Nanobody edits against bacterial ribosomal protein uL22

A helix glutamate, held by binder arginines in the starting model, is the most distinctive residue of this site on uL22, a protein of the bacterial large ribosomal subunit. All structures and effects here are computed, and none has been confirmed by experiment.

Target: MEAVAKLRNYPTSPRKMRLLADVIRGMDVEKALAILEHHPQHSSTPLYKLVRSAVSNWEQKNEGKSAADSALLVKTVFVDGGRVLKRMLPAPQGRAYRVRKRSNHVTVIVDQK

Starting nanobody: QVQLQESGGGLVQAGGSLRLSCAVSGSISSILYGGWYRQAPGKQREFVASIHSSGRTRYRDSVKGRFTISRDNAKNTVYLQMNSLKPEDTAVYYCNALLTLPWDPGRFYDYWGQGTQVTVSS

Computed backbone of the complex, before any changes:
Amino acid sequence: MEAVAKLRNYPTSPRKMRLLADVIRGMDVEKALAILEHHPQHSSTPLYKLVRSAVSNWEQKNEGKSAADSALLVKTVFVDGGRVLKRMLPAPQGRAYRVRKRSNHVTVIVDQK
Amino acid sequence: QVQLQESGGGLVQAGGSLRLSCAVSGSISSILYGGWYRQAPGKQREFVASIHSSGRTRYRDSVKGRFTISRDNAKNTVYLQMNSLKPEDTAVYYCNALLTLPWDPGRFYDYWGQGTQVTVSS
Repeated sequence: MEAVAKLRNYPTSPRKMRLLADVIRGMDVEKALAILEHHPQHSSTPLYKLVRSAVSNWEQKNEGKSAADSALLVKTVFVDGGRVLKRMLPAPQGRAYRVRKRSNHVTVIVDQK
Repeated sequence: QVQLQESGGGLVQAGGSLRLSCAVSGSISSILYGGWYRQAPGKQREFVASIHSSGRTRYRDSVKGRFTISRDNAKNTVYLQMNSLKPEDTAVYYCNALLTLPWDPGRFYDYWGQGTQVTVSS
């Protein structure tokens, strides 16, 4: 039985998060965790925690099975655009301009093969 | 410089045992992850077992209880003990490792071995 974990409105661009998601998609969970644990990008930390959460959820859904003794893989990872926060900032020469702050939603699904 | 060398494959009768070794040569700082994968002709490469630097292990369900992954950090070697072998275990077995190197501590490197043939006859 597959298990899901979701992260909502994390304040980074979806492109940066998608690069990490593409790296770990389809991997053995332990390989994915090792990559994320040591990856230099800041967005690797929330994705690491998200994968860990999905594994924990898998154990709760699959009573009688230990994730430690099961071949879990990152079955699905996808990143959607989240809330865009728009702000008005002063520009040089006195004219205001808009600044867009991007966020993303991330879904991780783990399961046995 | 850094190479993964598998050894210990071969031909064995069903019910037999083999021990695969994956020796990491060259100057490395640590092995973050060691894994074994296998590929039978005409099939996709599939996960067999993995071991994290913390010691956590995972196994494909079809090999759980028969295969044991381990590591020897002093020898920079990852092992796969395969017991109670079955004909369906016949495949080329590949070692995979994520490594850190002493001269580049902020980067990790993903290496694969060349593969070793395991053939289990009935």

Numbering runs sequentially along each chain, with no antibody scheme. That glutamate is the target's Glu30, salt-bridged by the binder's Arg56 and Arg58 in CDR2. The binder's CDR1 and CDR3 reach the target's Lys31, Ile35 and His38.

Round 1 makes Ser54→Arg and Thr57→Ile in CDR2, under which predicted binding is far better. Ser54 has no lasting contact, whereas arginine lies against the target's Glu37, a plausible partner for a long, positive side chain. Position 57 loses its faint touch on the target's Ala68. The whole pose also shifts, so neither edit can claim the gain alone. Both enter the running best.

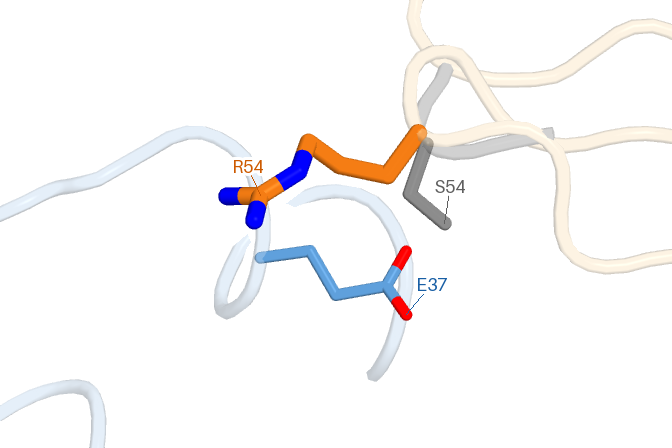
Ser54→Arg beside target Glu37, with the old binder laid onto the new pose, the old side chain gray, the new one orange and target residues blue. Dashes in these pictures mark polar contacts in a single prediction; the text follows the consensus of the predictions, so the two can differ.

Round 2 brings Arg58→Thr in CDR2 and Asp104→Tyr in CDR3, and modelled binding goes up. Position 58 gives up its salt bridge to the target's Glu30, and threonine only grazes that residue and Ala68. Position 104 makes no stable contact either way. The binder's Arg56 newly meets the target's Arg52, but the contacts do not really explain the gain. Both edits are kept.

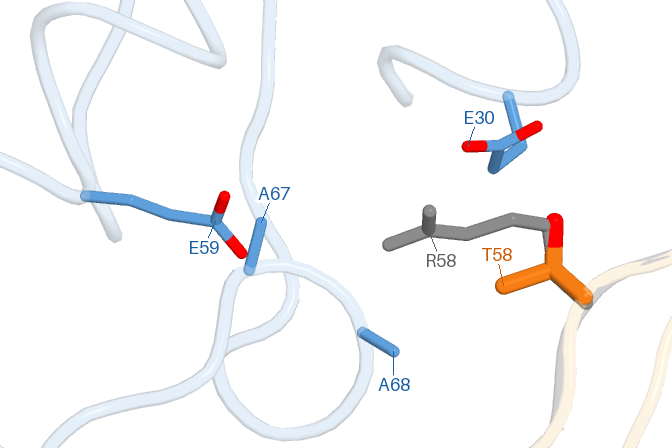
Arg58→Thr with target Glu30, Glu59, Ala67 and Ala68.

In round 3, the binder bearing His52→Leu in CDR2 and Phe108→Tyr in CDR3 is predicted to outperform the running best. Leucine gives up histidine's hydrogen bonds to the target's Glu30 and Glu37 but still rests on Leu33, Ala34 and Glu37, a partly nonpolar patch that probably suits it. The binder's Ser53 and Arg54 gain hydrogen bonds to Glu37. Tyr108 covers the target's Val23 and Ile35 just as phenylalanine does. The pair is carried forward.

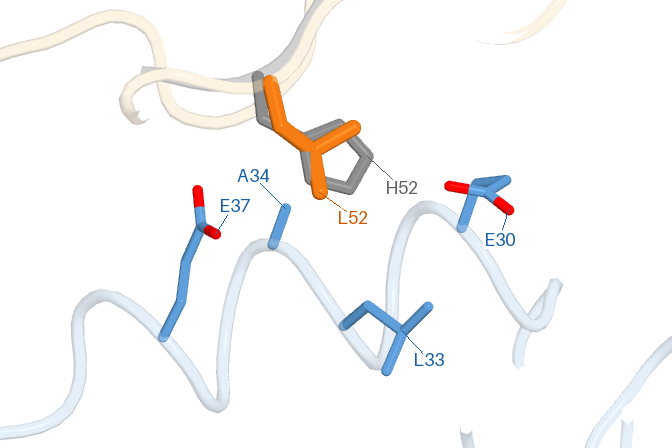
His52→Leu among target Glu30, Leu33, Ala34 and Glu37.

As a result of round 4's Leu52→Asp and Thr58→Asp, much predicted affinity is lost. Asp52 trades leucine's packing for a negative charge near the target's Glu37, and Asp58 leaves the target's Ala68 for a spot near Glu30. The binder's Ser53 and Arg54 lose hydrogen bonds to Glu37. Charge repulsion is the likely cause, and the running best stands.

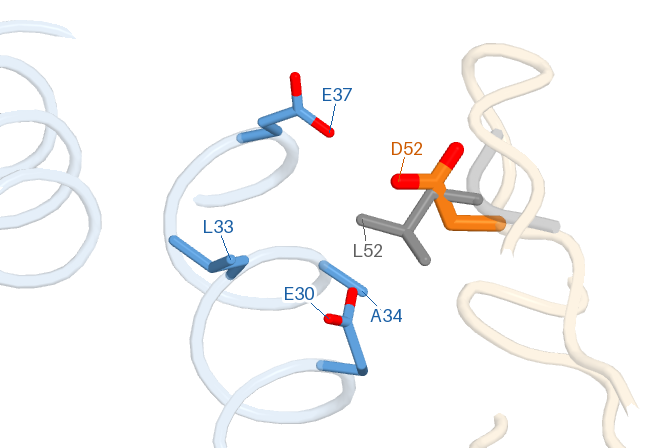
Leu52→Asp with target Glu30, Leu33, Ala34 and Glu37.

Carrying Asn96→Gly and Asp110→Phe in CDR3, the round 5 binder is greatly impaired in modelled binding. Asn96's hydrogen bond and Asp110's salt bridge, both to the target's Lys31, disappear. Phe110 finds the target's His38 instead, which apparently cannot make up for stripping the lysine of its polar partners. Neither edit is kept.

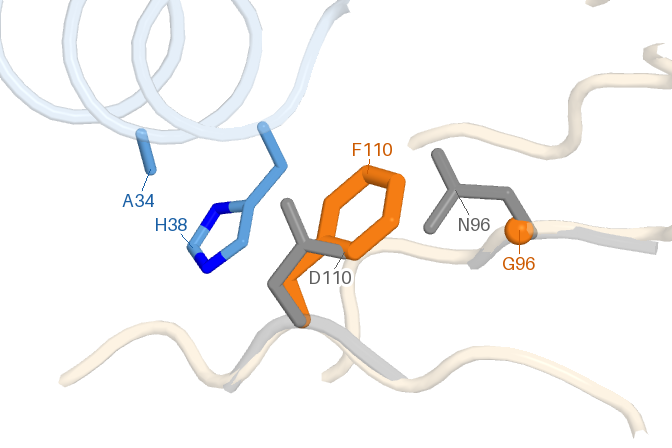
Asp110→Phe and Asn96→Gly with target Ala34 and His38, the old binder laid onto the new pose.

Under round 6's Tyr59→His in CDR2 and Asn96→Lys, predicted binding is far worse. Either ring at 59 only brushes the target's Ala68. Lys96 drops the hydrogen bond to the target's Lys31 and hardly reaches Asp28, and the binder's Arg56 loses Glu30. A lysine is probably a poor partner for another lysine. The pair is discarded.

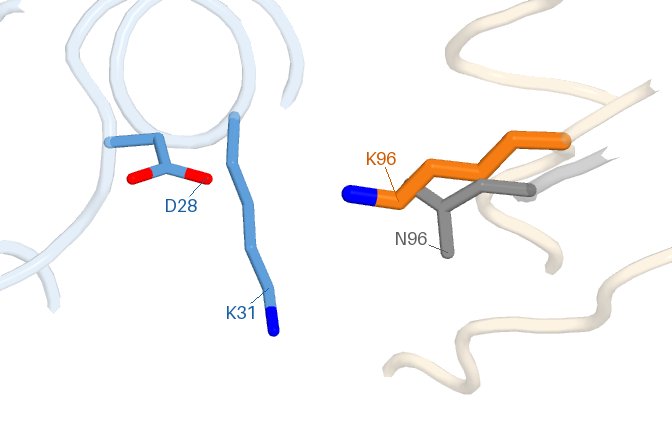
Asn96→Lys near target Asp28 and Lys31.

With Leu32→Asp in CDR1 and Arg56→Tyr in round 7, computed binding goes down sharply. In the running best, Leu32 sits against the target's Ile35 and His38, while Arg56 lies along the target's Glu30, Leu33 and Arg52 and salt-bridges the glutamate. The variant cannot be placed reliably, so its contacts are unknown, and it is dropped.

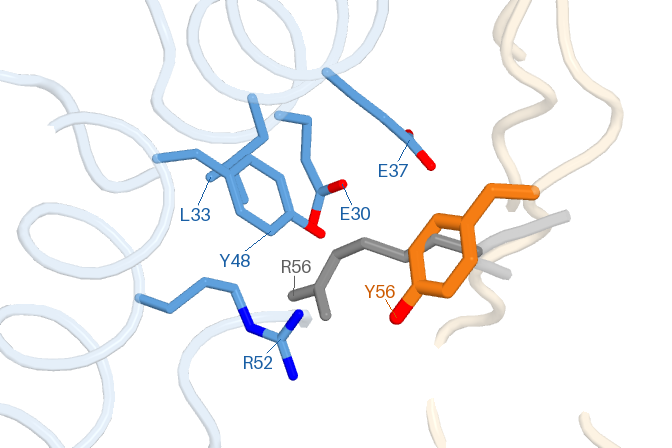
Arg56→Tyr with target Glu30, Leu33, Glu37, Tyr48 and Arg52.

In round 8, the binder bearing Arg56→Thr and Asn96→Ser is predicted to fall far short of the running best. Serine keeps the hydrogen bond to the target's Lys31, but threonine only skims Glu37, with no bridge to Glu30. The binder's Leu52 also slips off the target's Leu33 and Glu37. Losing arginine's reach and charge is a plausible cause, though serine may contribute. Both are set aside.

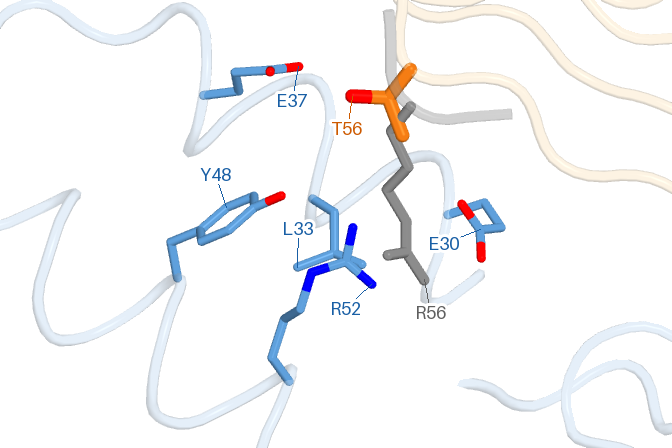
Arg56→Thr with target Glu30, Leu33, Glu37, Tyr48 and Arg52.

As a result of Leu32→His and Arg56→Tyr in round 9, predicted affinity drops steeply. Again no trustworthy pose emerges. Neutral histidine does not rescue the round 7 combination, so aspartate's charge is unlikely to be the whole story there. The running best is unchanged.

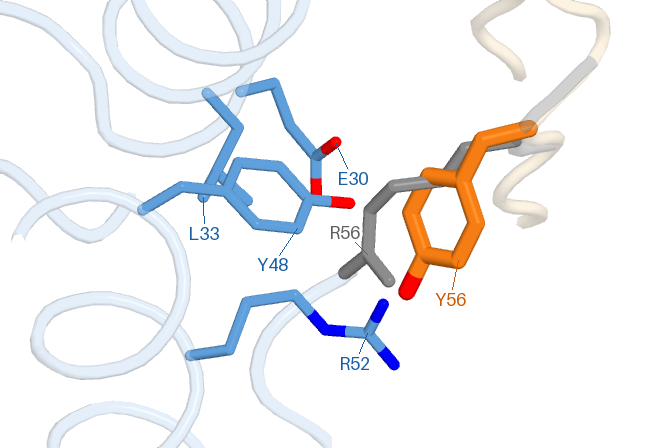
Arg56→Tyr with target Glu30, Leu33, Tyr48 and Arg52.

Carrying Leu52→Lys and Arg56→Tyr, the round 10 binder is impaired in predicted binding. Lys52 takes over the salt bridge to the target's Glu30 and still touches Ala34. Tyr56 leans on Glu37, which loses hydrogen bonds from the binder's Ser53 and Arg54. The replacement bridge may soften the loss. Since Tyr56 can be placed here, the Leu32 edits probably contribute to the uncertain poses earlier. Neither edit stays.

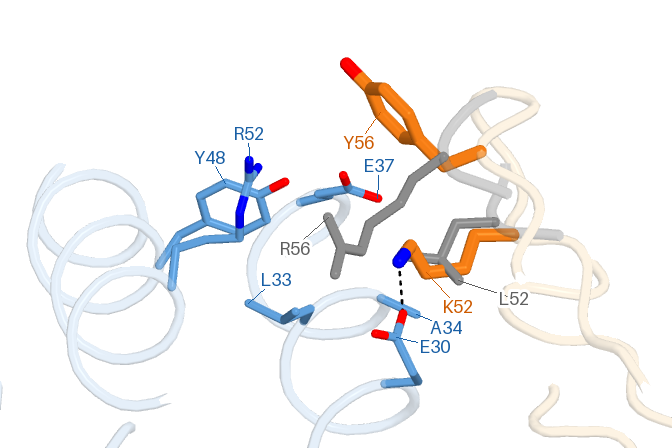
Leu52→Lys and Arg56→Tyr with target Glu30, Leu33, Ala34, Glu37, Tyr48 and Arg52.

Under round 11's Tyr33→Trp in CDR1 and Arg56→Asp, modelled binding is far worse. Tryptophan keeps tyrosine's contacts with the target's Glu30 and Lys31 and adds a hydrogen bond to Glu30. Asp56 holds nothing steadily, as might be expected of a short acid replacing a glutamate's partner. Even with a new salt bridge from the binder's Arg54 to the target's Glu37, the pair is rejected.

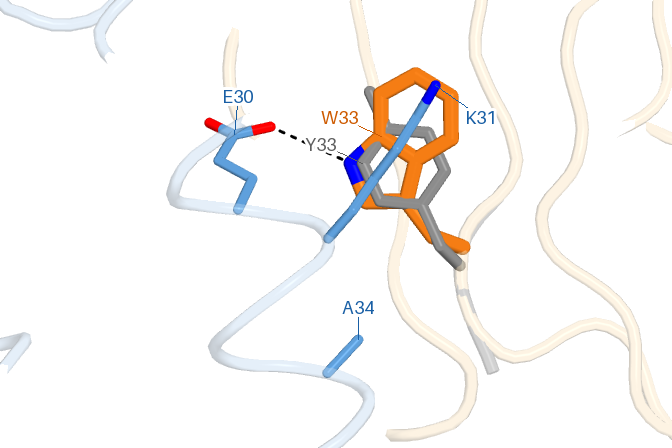
Tyr33→Trp with target Glu30, Lys31 and Ala34.

With Arg54→Lys and Arg56→Asn in round 12, predicted binding goes down. Lys54 reproduces arginine's contacts with the target's Glu37, whereas Asn56 loses Glu30 and Leu33 and merely grazes the target's Tyr48 and Arg52. That points toward position 56 without proving it. The running best holds.

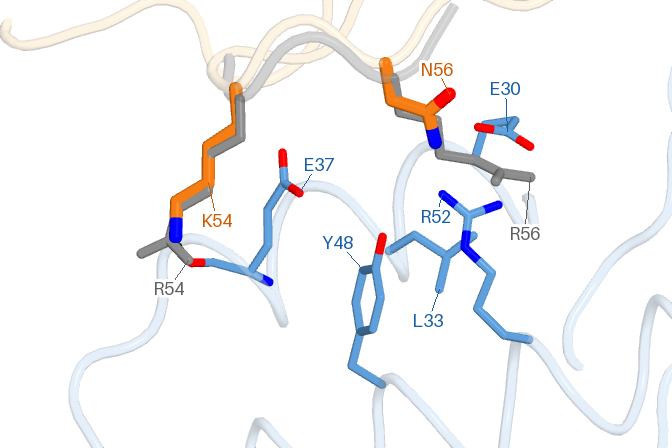
Arg56→Asn and Arg54→Lys with target Glu30, Leu33, Glu37, Tyr48 and Arg52.

In round 13, the binder bearing Tyr33→Phe and Asn96→Thr is predicted to underperform the running best by a wide margin. Phenylalanine still rests on the target's Glu30 and Lys31, and threonine still hydrogen-bonds to Lys31. The edited positions thus explain little, but the binder's Leu52 and Ser53 lose contacts with Glu37, suggesting that small changes here disturb CDR2. Neither is retained.

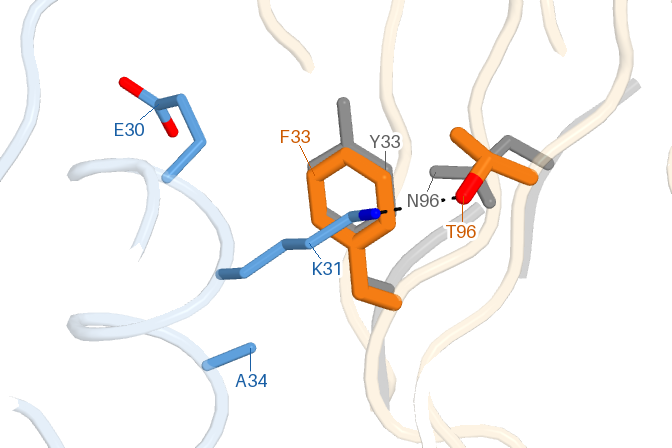
Tyr33→Phe and Asn96→Thr with target Glu30, Lys31 and Ala34.

As a result of round 14's Tyr33→Asp and Ser50→Phe in CDR2, a great deal of computed affinity is lost. The binding pose is too uncertain to read. Aspartate removes the ring lying on the target's Glu30 and Lys31, and phenylalanine may crowd a spot where serine just reaches Glu30. Both are dropped.

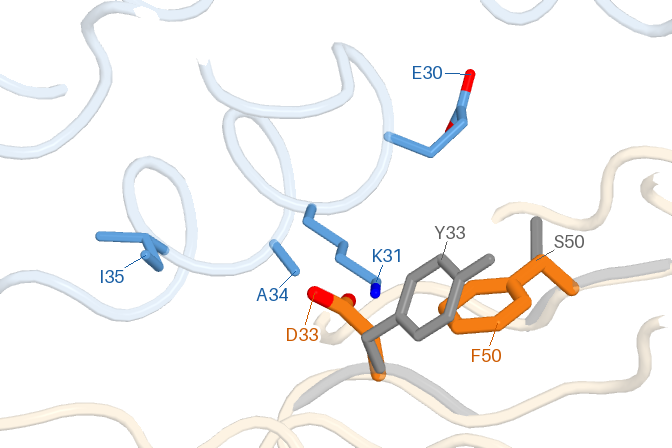
Tyr33→Asp and Ser50→Phe with target Glu30, Lys31, Ala34 and Ile35, the variant laid onto the earlier pose.

Carrying Leu32→Phe and Tyr108→Trp, the round 15 binder is severely impaired in predicted binding. No dependable pose is found. Both original side chains touch the target's Ile35, so enlarging them together may overfill that area. The running best stays.

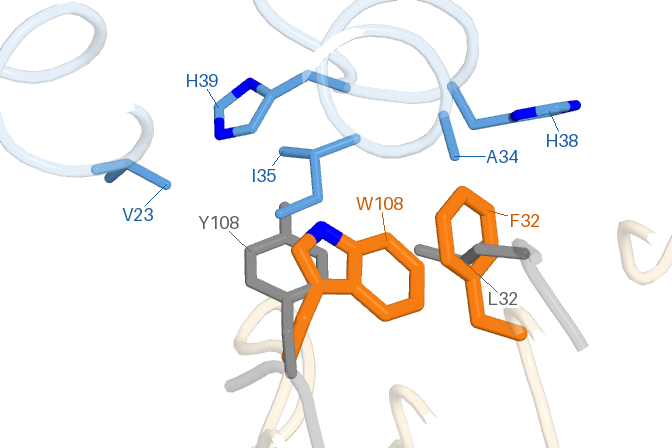
Tyr108→Trp and Leu32→Phe with target Val23, Ala34, Ile35, His38 and His39.

Under round 16's Ser50→Gly and Arg56→Pro, predicted binding is far worse. Glycine loses serine's marginal contact with the target's Glu30. Proline forfeits the salt bridge, only brushes the target's Glu37, Tyr48 and Arg52, and may strain the loop. A new hydrogen bond from the binder's Thr58 to Glu30 seems not to compensate, and the edits are discarded.

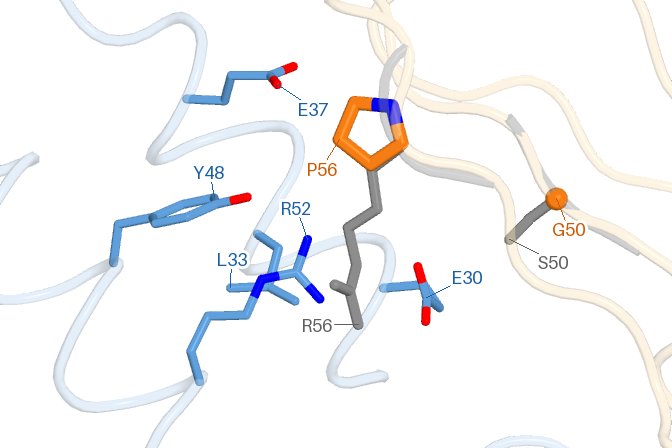
Arg56→Pro and Ser50→Gly with target Glu30, Leu33, Glu37, Tyr48 and Arg52.

The best design overall comes from round 3 and carries His52→Leu, Ser54→Arg, Thr57→Ile, Arg58→Thr, Asp104→Tyr and Phe108→Tyr. It is predicted to bind far better than the start, with a confidently modelled interface.

Final nanobody: QVQLQESGGGLVQAGGSLRLSCAVSGSISSILYGGWYRQAPGKQREFVASILSRGRITYRDSVKGRFTISRDNAKNTVYLQMNSLKPEDTAVYYCNALLTLPWYPGRYYDYWGQGTQVTVSS

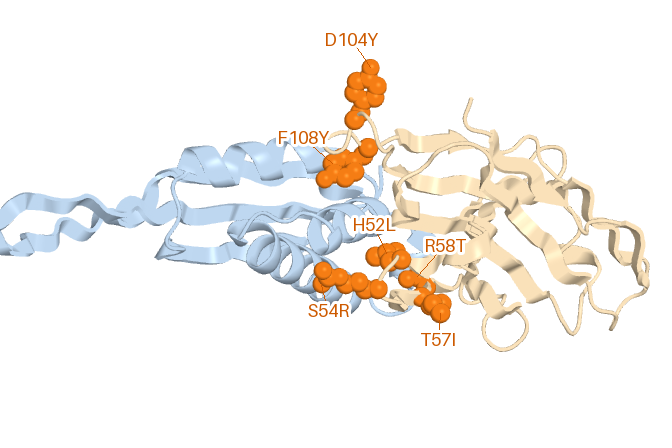
The final complex, target pale blue and binder pale orange, with side chains that differ from the start as orange spheres.

Because every edit comes in a pair, preferences at single positions remain inferences. The predictions favor a CDR2 that matches the target's acidic helix face. That means arginine at binder position 56 for the target's Glu30, leucine at 52 over the target's Leu33 and Ala34, and Ser53 and Arg54 hydrogen-bonding to the target's Glu37. Position 58 needs no positive charge.

They also favor surrounding the target's Lys31 with the binder's Tyr33, Asn96 and Asp110, and covering the target's Ile35 with the binder's Leu32, Leu98 and a tyrosine or phenylalanine at 108. The binder's framework Phe47, Arg60 and Asp61 add contacts around the target's Ala68 and Asp69. The predictions argue against acids at binder positions 52, 56 and 58, extra bulk around Ile35, and replacing the binder's Leu32, Tyr33, Arg56 or Asn96, even with a close relative.